The target is a DNA-binding MarR family transcriptional regulator from Pseudomonadota.

Target sequence: MSSIQAPEENLGVLVRQVRDGLFHLFERKLASSGLELNLSQYLVLKRLAYHGAQTATELARAIDHDAGAMTRLLDKLEEKGYLRRQPHQEDRRALQITLTEAGLALWTTMRSCGDDSMGQALVDLSAEEQETLISLLKRVRNSLENAQ

Starting binder sequence: MTEEEKEKMKKILLKRFIKAQETLDDIKKKMKKNGNTNEEFRRMFEIIRKIFFKLALEFIKLLQSPDVSDEEFYEIKRKLAILEILIKILLKQQ

Backbone model:
Amino acid sequence: MSSIQAPEENLGVLVRQVRDGLFHLFERKLASSGLELNLSQYLVLKRLAYHGAQTATELARAIDHDAGAMTRLLDKLEEKGYLRRQPHQEDRRALQITLTEAGLALWTTMRSCGDDSMGQALVDLSAEEQETLISLLKRVRNSLENAQ
Amino acid sequence: MTEEEKEKMKKILLKRFIKAQETLDDIKKKMKKNGNTNEEFRRMFEIIRKIFFKLALEFIKLLQSPDVSDEEFYEIKRKLAILEILIKILLKQQ
Repeated sequence: MSSIQAPEENLGVLVRQVRDGLFHLFERKLASSGLELNLSQYLVLKRLAYHGAQTATELARAIDHDAGAMTRLLDKLEEKGYLRRQPHQEDRRALQITLTEAGLALWTTMRSCGDDSMGQALVDLSAEEQETLISLLKRVRNSLENAQ
Repeated sequence: MTEEEKEKMKKILLKRFIKAQETLDDIKKKMKKNGNTNEEFRRMFEIIRKIFFKLALEFIKLLQSPDVSDEEFYEIKRKLAILEILIKILLKQQ
């Protein structure tokens, strides 16, 4: 019997449960991969890979982390040689963060762990159902953005 | 090899690793669209992907290391060349 049909379950609870389940599944796959990375580090590398140079403030906002936690996370990634900090050309007070060659190789490699996790989560849905789910979630996201 | 040659080789290998991963990703996407992909092909794909993943971990460690021997570079290069051949064989069967 699916708990989804319980009277007190709603969309908000389900969305949180799905997000938490995906994160947990992905963390298990990262742990088994030998990459020695946690989810927060993965999200930073992902952001840098897709968006290029970012400041610590932009990264903290993008992955919903406080500034102190972000600084410590970036220090560890830089220590491992996956990113570097450089002065911003247009604002010398700001440091820009970019991936190193090792960081890009790492992101490229661990991207498959994320894809595998999503595939496992969606295993019982047809291709059509997956497309419909994505479409519906995009519509909800757009409604939320417009309410800003 | 000189240190300059080693740094140039790192960049060349990085491009090859990225391209190999992208090729494997494309193969996987086609397997999802084509629900008729046979089990032998799926097994071969997964074996190649796992071997590539382990090689990628070795390459990442090479990129992090300040003192990489010539032998370590050539071993990674040789293993990657073999995997590129296996990926080509897999592509011909798709």

Every structure and outcome here was computed, and no binding was measured.

Trial 1 made the binder substitutions L14Y and Q64N. L14 had packed against target E101 and A105, while Q64 had hydrogen-bonded to target Y82 and the K80 backbone. The variant was far inferior by the score, and no reliable complex was predicted. Tyrosine may have crowded the helix contact, or the shorter asparagine may have fallen short of its partners.

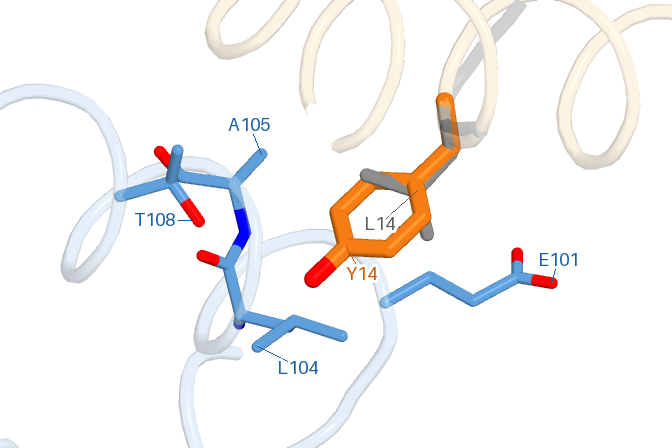
L14Y overlaid on the parent's pose near target E101 and A105, with the old side chain gray, the new one orange and target residues blue. Dashes in these pictures mark polar contacts in a single prediction; the text counts only contacts that most of the models share.

Trial 2 combined L14D, K28R and L63F. K28 had formed a salt bridge with target D116, and L63, like L14, had lain against target E101. By the score, this was far inferior to the parent sequence. Its placement was uncertain, but an aspartate beside E101 would plausibly exchange nonpolar packing for repulsion.

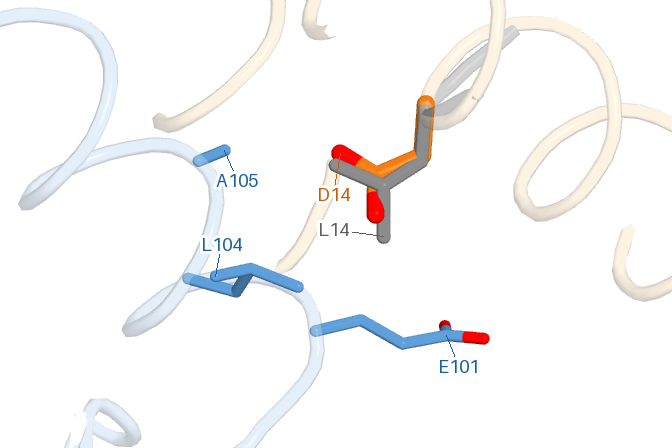
L14D overlaid on the parent's pose, with target E101, L104 and A105.

Trial 3 introduced I18V, D25I and K28E. I18 had rested on target L104 and T108, while D25 and K28 had paired with target R111 and D116, respectively. The score ranked it far inferior, with no dependable pose. Neither salt bridge could survive these changes, and E28 may have been repelled by the target's aspartates.

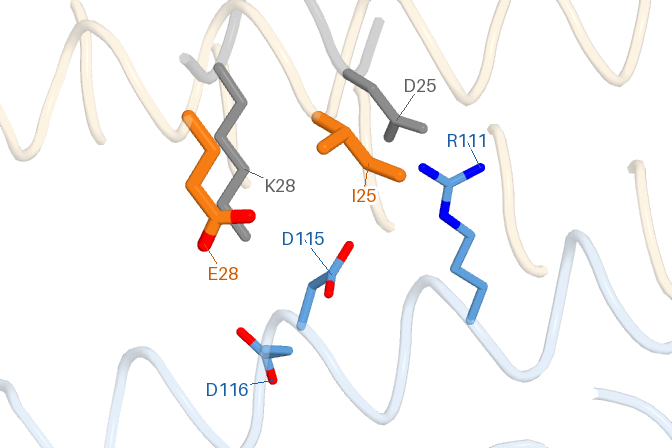
D25I and K28E with target R111, D115 and D116.

Trial 4 tested I18H, D25M and F53N. Besides the I18 packing and D25 salt bridge, this altered a ring that had sat against target S33, L35 and T109. The result was far inferior by the score and could not be placed with confidence. Making two hydrophobic contact residues polar probably contributed.

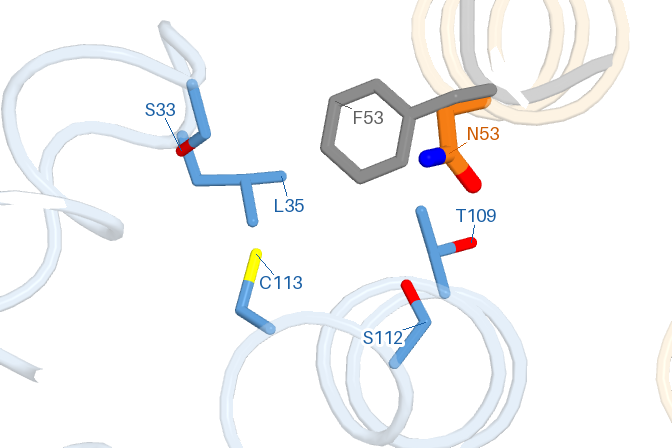
F53N overlaid on the parent's pose, with target S33, L35 and T109.

Trial 5 paired L14E with K28L, replacing the leucine against target E101 and A105 and the lysine bridging to target D116. It proved far inferior by the score. The binding mode was unresolved, perhaps because one substitution brought negative charge toward E101 while the other removed an attraction.

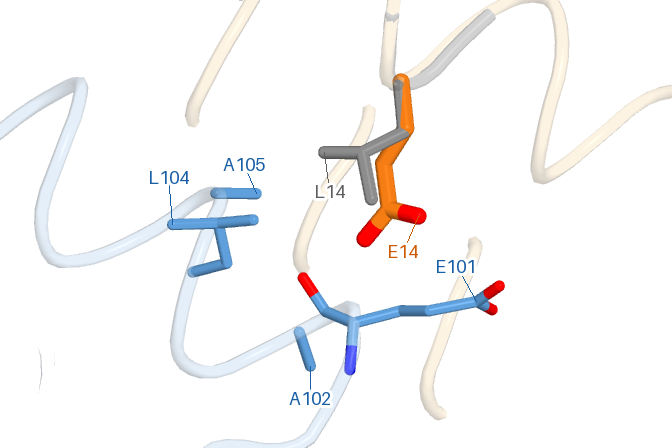
L14E overlaid on the parent's pose, with target E101, L104 and A105.

Trial 6 made Q21R, R49K and K77G. Q21 had packed on target T108, R49 had bridged to target D116, and K77 had no lasting target contact. This variant was far inferior by the score and lacked a trustworthy pose. R21 may have been repelled by target R111, or glycine may have destabilized the binder's third helix.

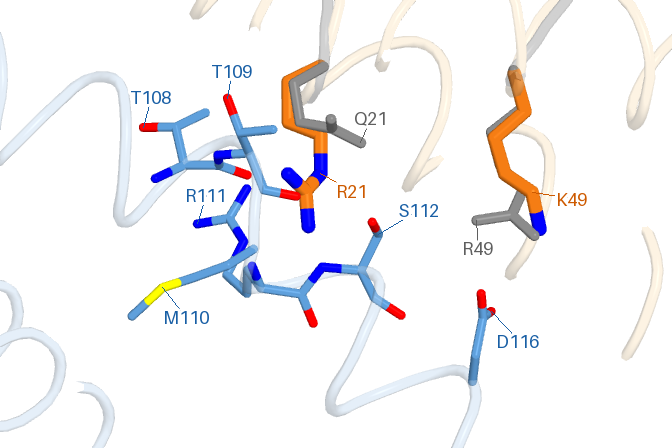
Q21R and R49K overlaid on the parent's pose, with target T108, R111 and D116.

Trial 7 combined K11R and L63Y. K11 had only grazed target E101, whereas L63 had packed against E101 and A102. The score judged the pair far inferior, and no convincing complex emerged. Arginine preserved the charge, so the bulky, partly polar tyrosine seemed the likelier cause.

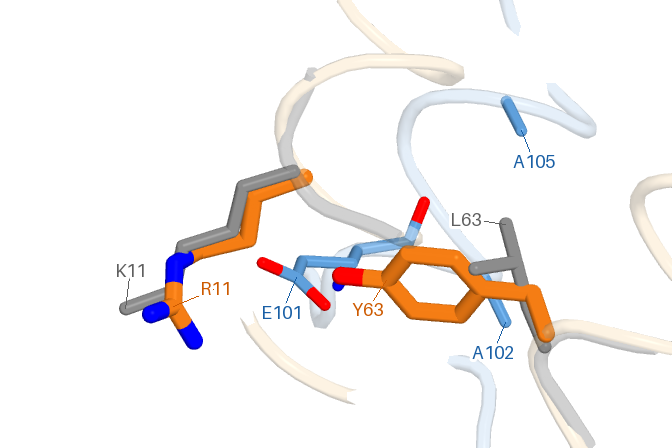
L63Y and K11R overlaid on the parent's pose, with target E101, A102 and A105.

Trial 8 tried L14M and D25E. L14 had contacted target E101 and A105, and D25 had paired with target R111 while lying near D115. The outcome was far inferior by the score, with an uncertain pose. Both changes were chemically mild, and the contacts offered no clear explanation.

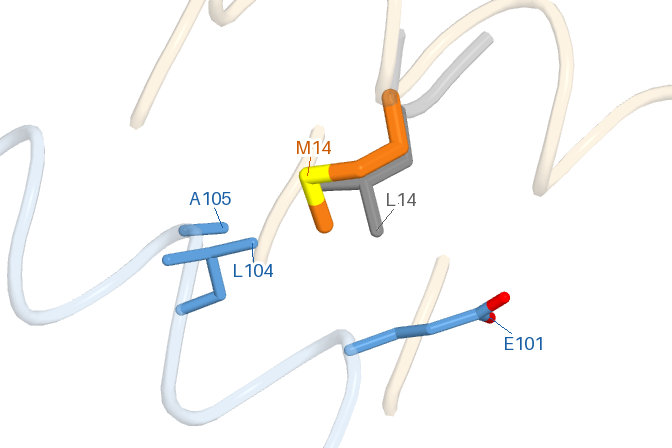
L14M with target E101, L104 and A105.

Trial 9 brought together K11R, at the light contact with target E101, and R49M, at a salt bridge to target D116. By the score, it was comparable to the parent sequence, which was retained. R11 still grazed E101, M49 brushed target S112, and binder D25 lost its bridge to target R111. New packing of binder L14 on target L104 and binder I60 on target Y82 may have compensated. The tolerance of K11R here cast further suspicion on L63Y in trial 7.

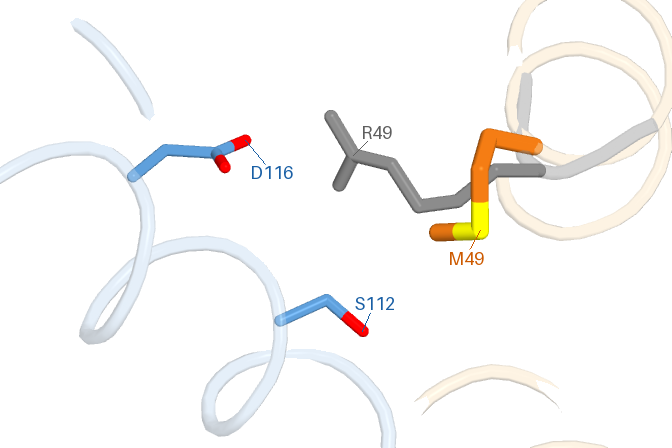
R49M with target S112 and D116.

Trial 10 made L14R and Q21H, where leucine had met target E101 and A105 and glutamine had met target T108. It came out far inferior by the score, without a credible pose. Although arginine could pair with E101, the site may need leucine's compact, nonpolar shape. That would fit all the L14 variants, though each carried other changes.

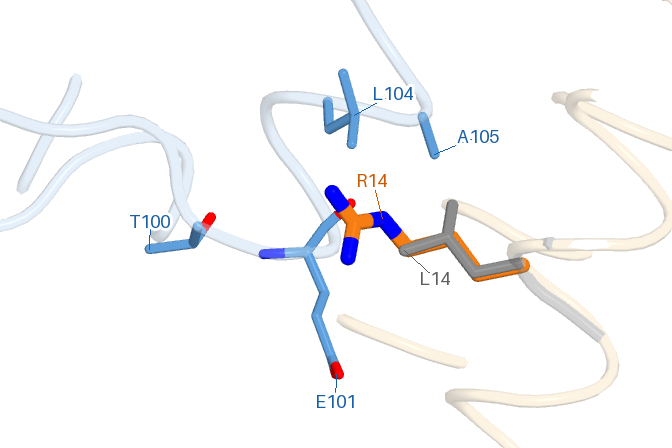
L14R overlaid on the parent's pose, with target E101, L104 and A105.

Trial 11 tested K10E, Q21A and L63F. K10 had skimmed target E101, Q21 had packed on T108, and L63 on E101 and A102. The variant was plainly inferior by the score. F63 kept both partners, A21 made a backbone hydrogen bond with target S112, and binder I60 gained packing on target Y82. However, E10 had no steady contact, and binder R49 lost its bridge to target D116. These losses, with the shortened side chain at 21, may have outweighed the gains.

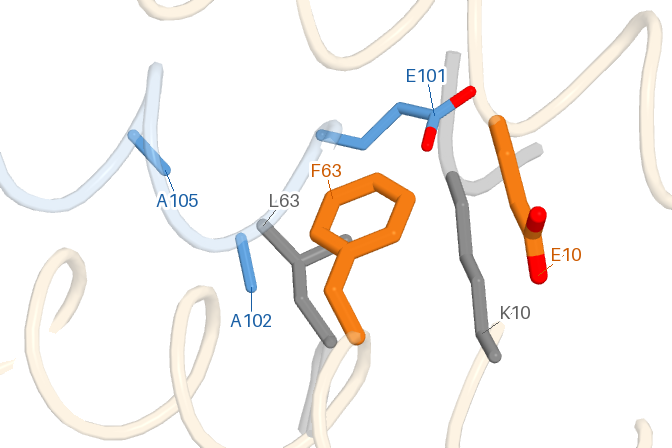
L63F and K10E with target E101, A102 and A105.

Trial 12 introduced F17H and K32V, at positions with no persistent target contact. The pair was plainly superior by the score and became the parent sequence. H17 lightly touched target A105, T108 and T109, V32 stayed out of contact, and binder I60 gained packing on target Y82. A smaller, polar ring may suit those threonines, although an indirect effect of V32 could not be excluded.

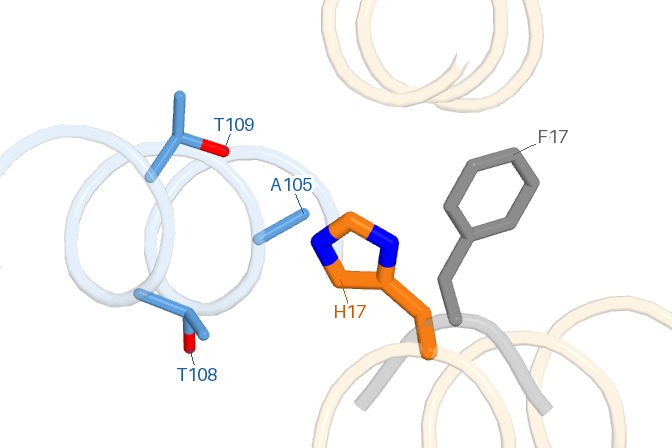
F17H with target A105, T108 and T109.

Trial 13 made H17N and I60T. H17 had brushed target A105, T108 and T109, and I60 had packed against target Y82, A105 and L106. Against the new parent sequence, it was far inferior by the score. N17 only grazed T108. T60 gained hydrogen bonds to T109 and the A105 backbone but lost Y82, and binder K28 lost its bridge to target D116. The added hydrogen bonds apparently could not offset the losses.

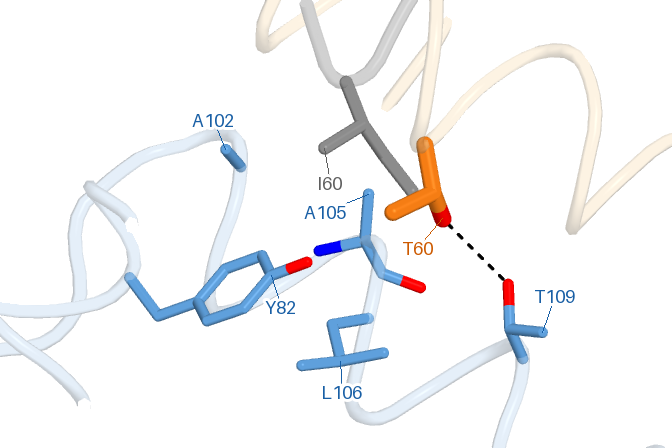
I60T with target Y82, A105, L106 and T109.

Trial 14 combined E7D, F53Y and Q64H. E7 had sat near the like-charged target E101, F53 had packed on target S33 and T109, and Q64 had hydrogen-bonded to target Y82 and the K80 backbone. The score placed it far inferior, and its pose was unreliable. Burying a tyrosine hydroxyl or losing glutamine's reach could have been responsible.

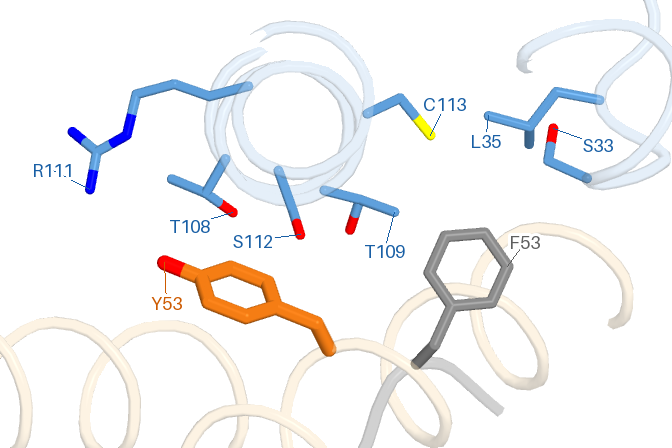
F53Y with target S33, L35 and T109.

Trial 15 tried K10R, K11I and L63K. Both lysines had lightly touched target E101, and L63 had rested on target A102. This was far inferior by the score, with no settled binding mode. Lysine would be a poor partner for alanine's methyl group, and I11 gave up a positive charge near E101.

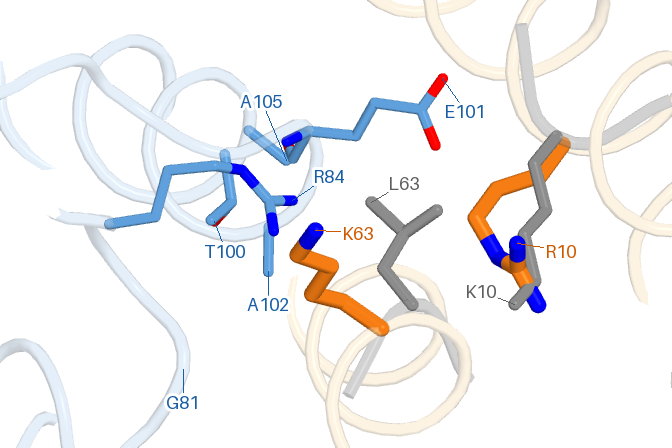
L63K and K10R overlaid on the parent's pose, with target E101 and A102.

Trial 16 made K28R, R49K and A56G. K28 and R49 had both bridged to target D116, and A56 had packed on target T109. The variant was far superior by the score and became the parent sequence. K49 kept the bridge, R28 lay against target D115, and G56 only grazed T109. Binder H17 gained packing on target T108, and binder Q21 packed against and hydrogen-bonded to target R111, although binder Q64 lost its hydrogen bond to target Y82. Removing a methyl group may have let the helices settle closer, but no substitution was isolated. K28R and R49K had each appeared in a far inferior variant, so their value may depend on context.

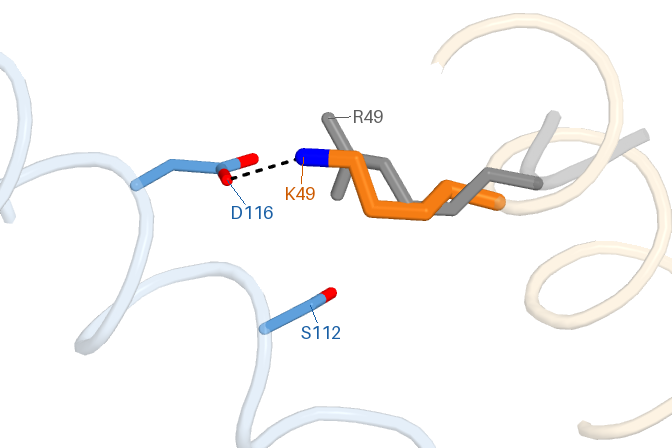
R49K with target S112 and D116.

The best design came from trial 16 and carried F17H, K28R, K32V, R49K and A56G. It was far superior to the start by the score, with a confidently predicted interface.

Final binder sequence: MTEEEKEKMKKILLKRHIKAQETLDDIRKKMVKNGNTNEEFRRMFEIIKKIFFKLGLEFIKLLQSPDVSDEEFYEIKRKLAILEILIKILLKQQ

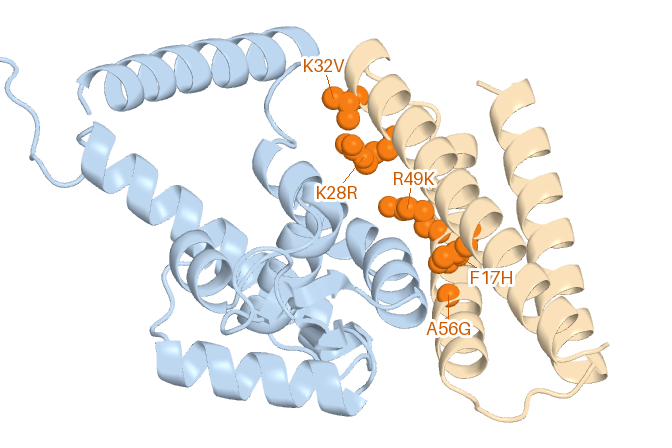
The final complex, with the target pale blue, the binder pale orange and side chains that differ from the start as orange spheres.

For this target, the predictions favor two binder helices packed along the target helix spanning E101 to D116. Binder L14, I18, I60 and L63 supply aliphatic side chains against target E101 to T108, while binder F52, F53, L57 and F59 extend the nonpolar contact across target A105, T108, T109, S33 and L35. A small residue at binder position 56 appears to suit target T109.

The favored polar contacts are binder H17 to target T109, Q21 to target R111 and Q64 to the target K80 backbone. Positive side chains at binder positions 11, 28 and 49 face target E101, D115 and D116, though the bridge from 49 proved dispensable in one variant. The predictions argue against replacing L14, adding polarity at binder positions 18, 53, 60 or 63, and pointing new acidic residues at the target's acidic patches. Because substitutions always came in groups, each of these preferences remains an inference.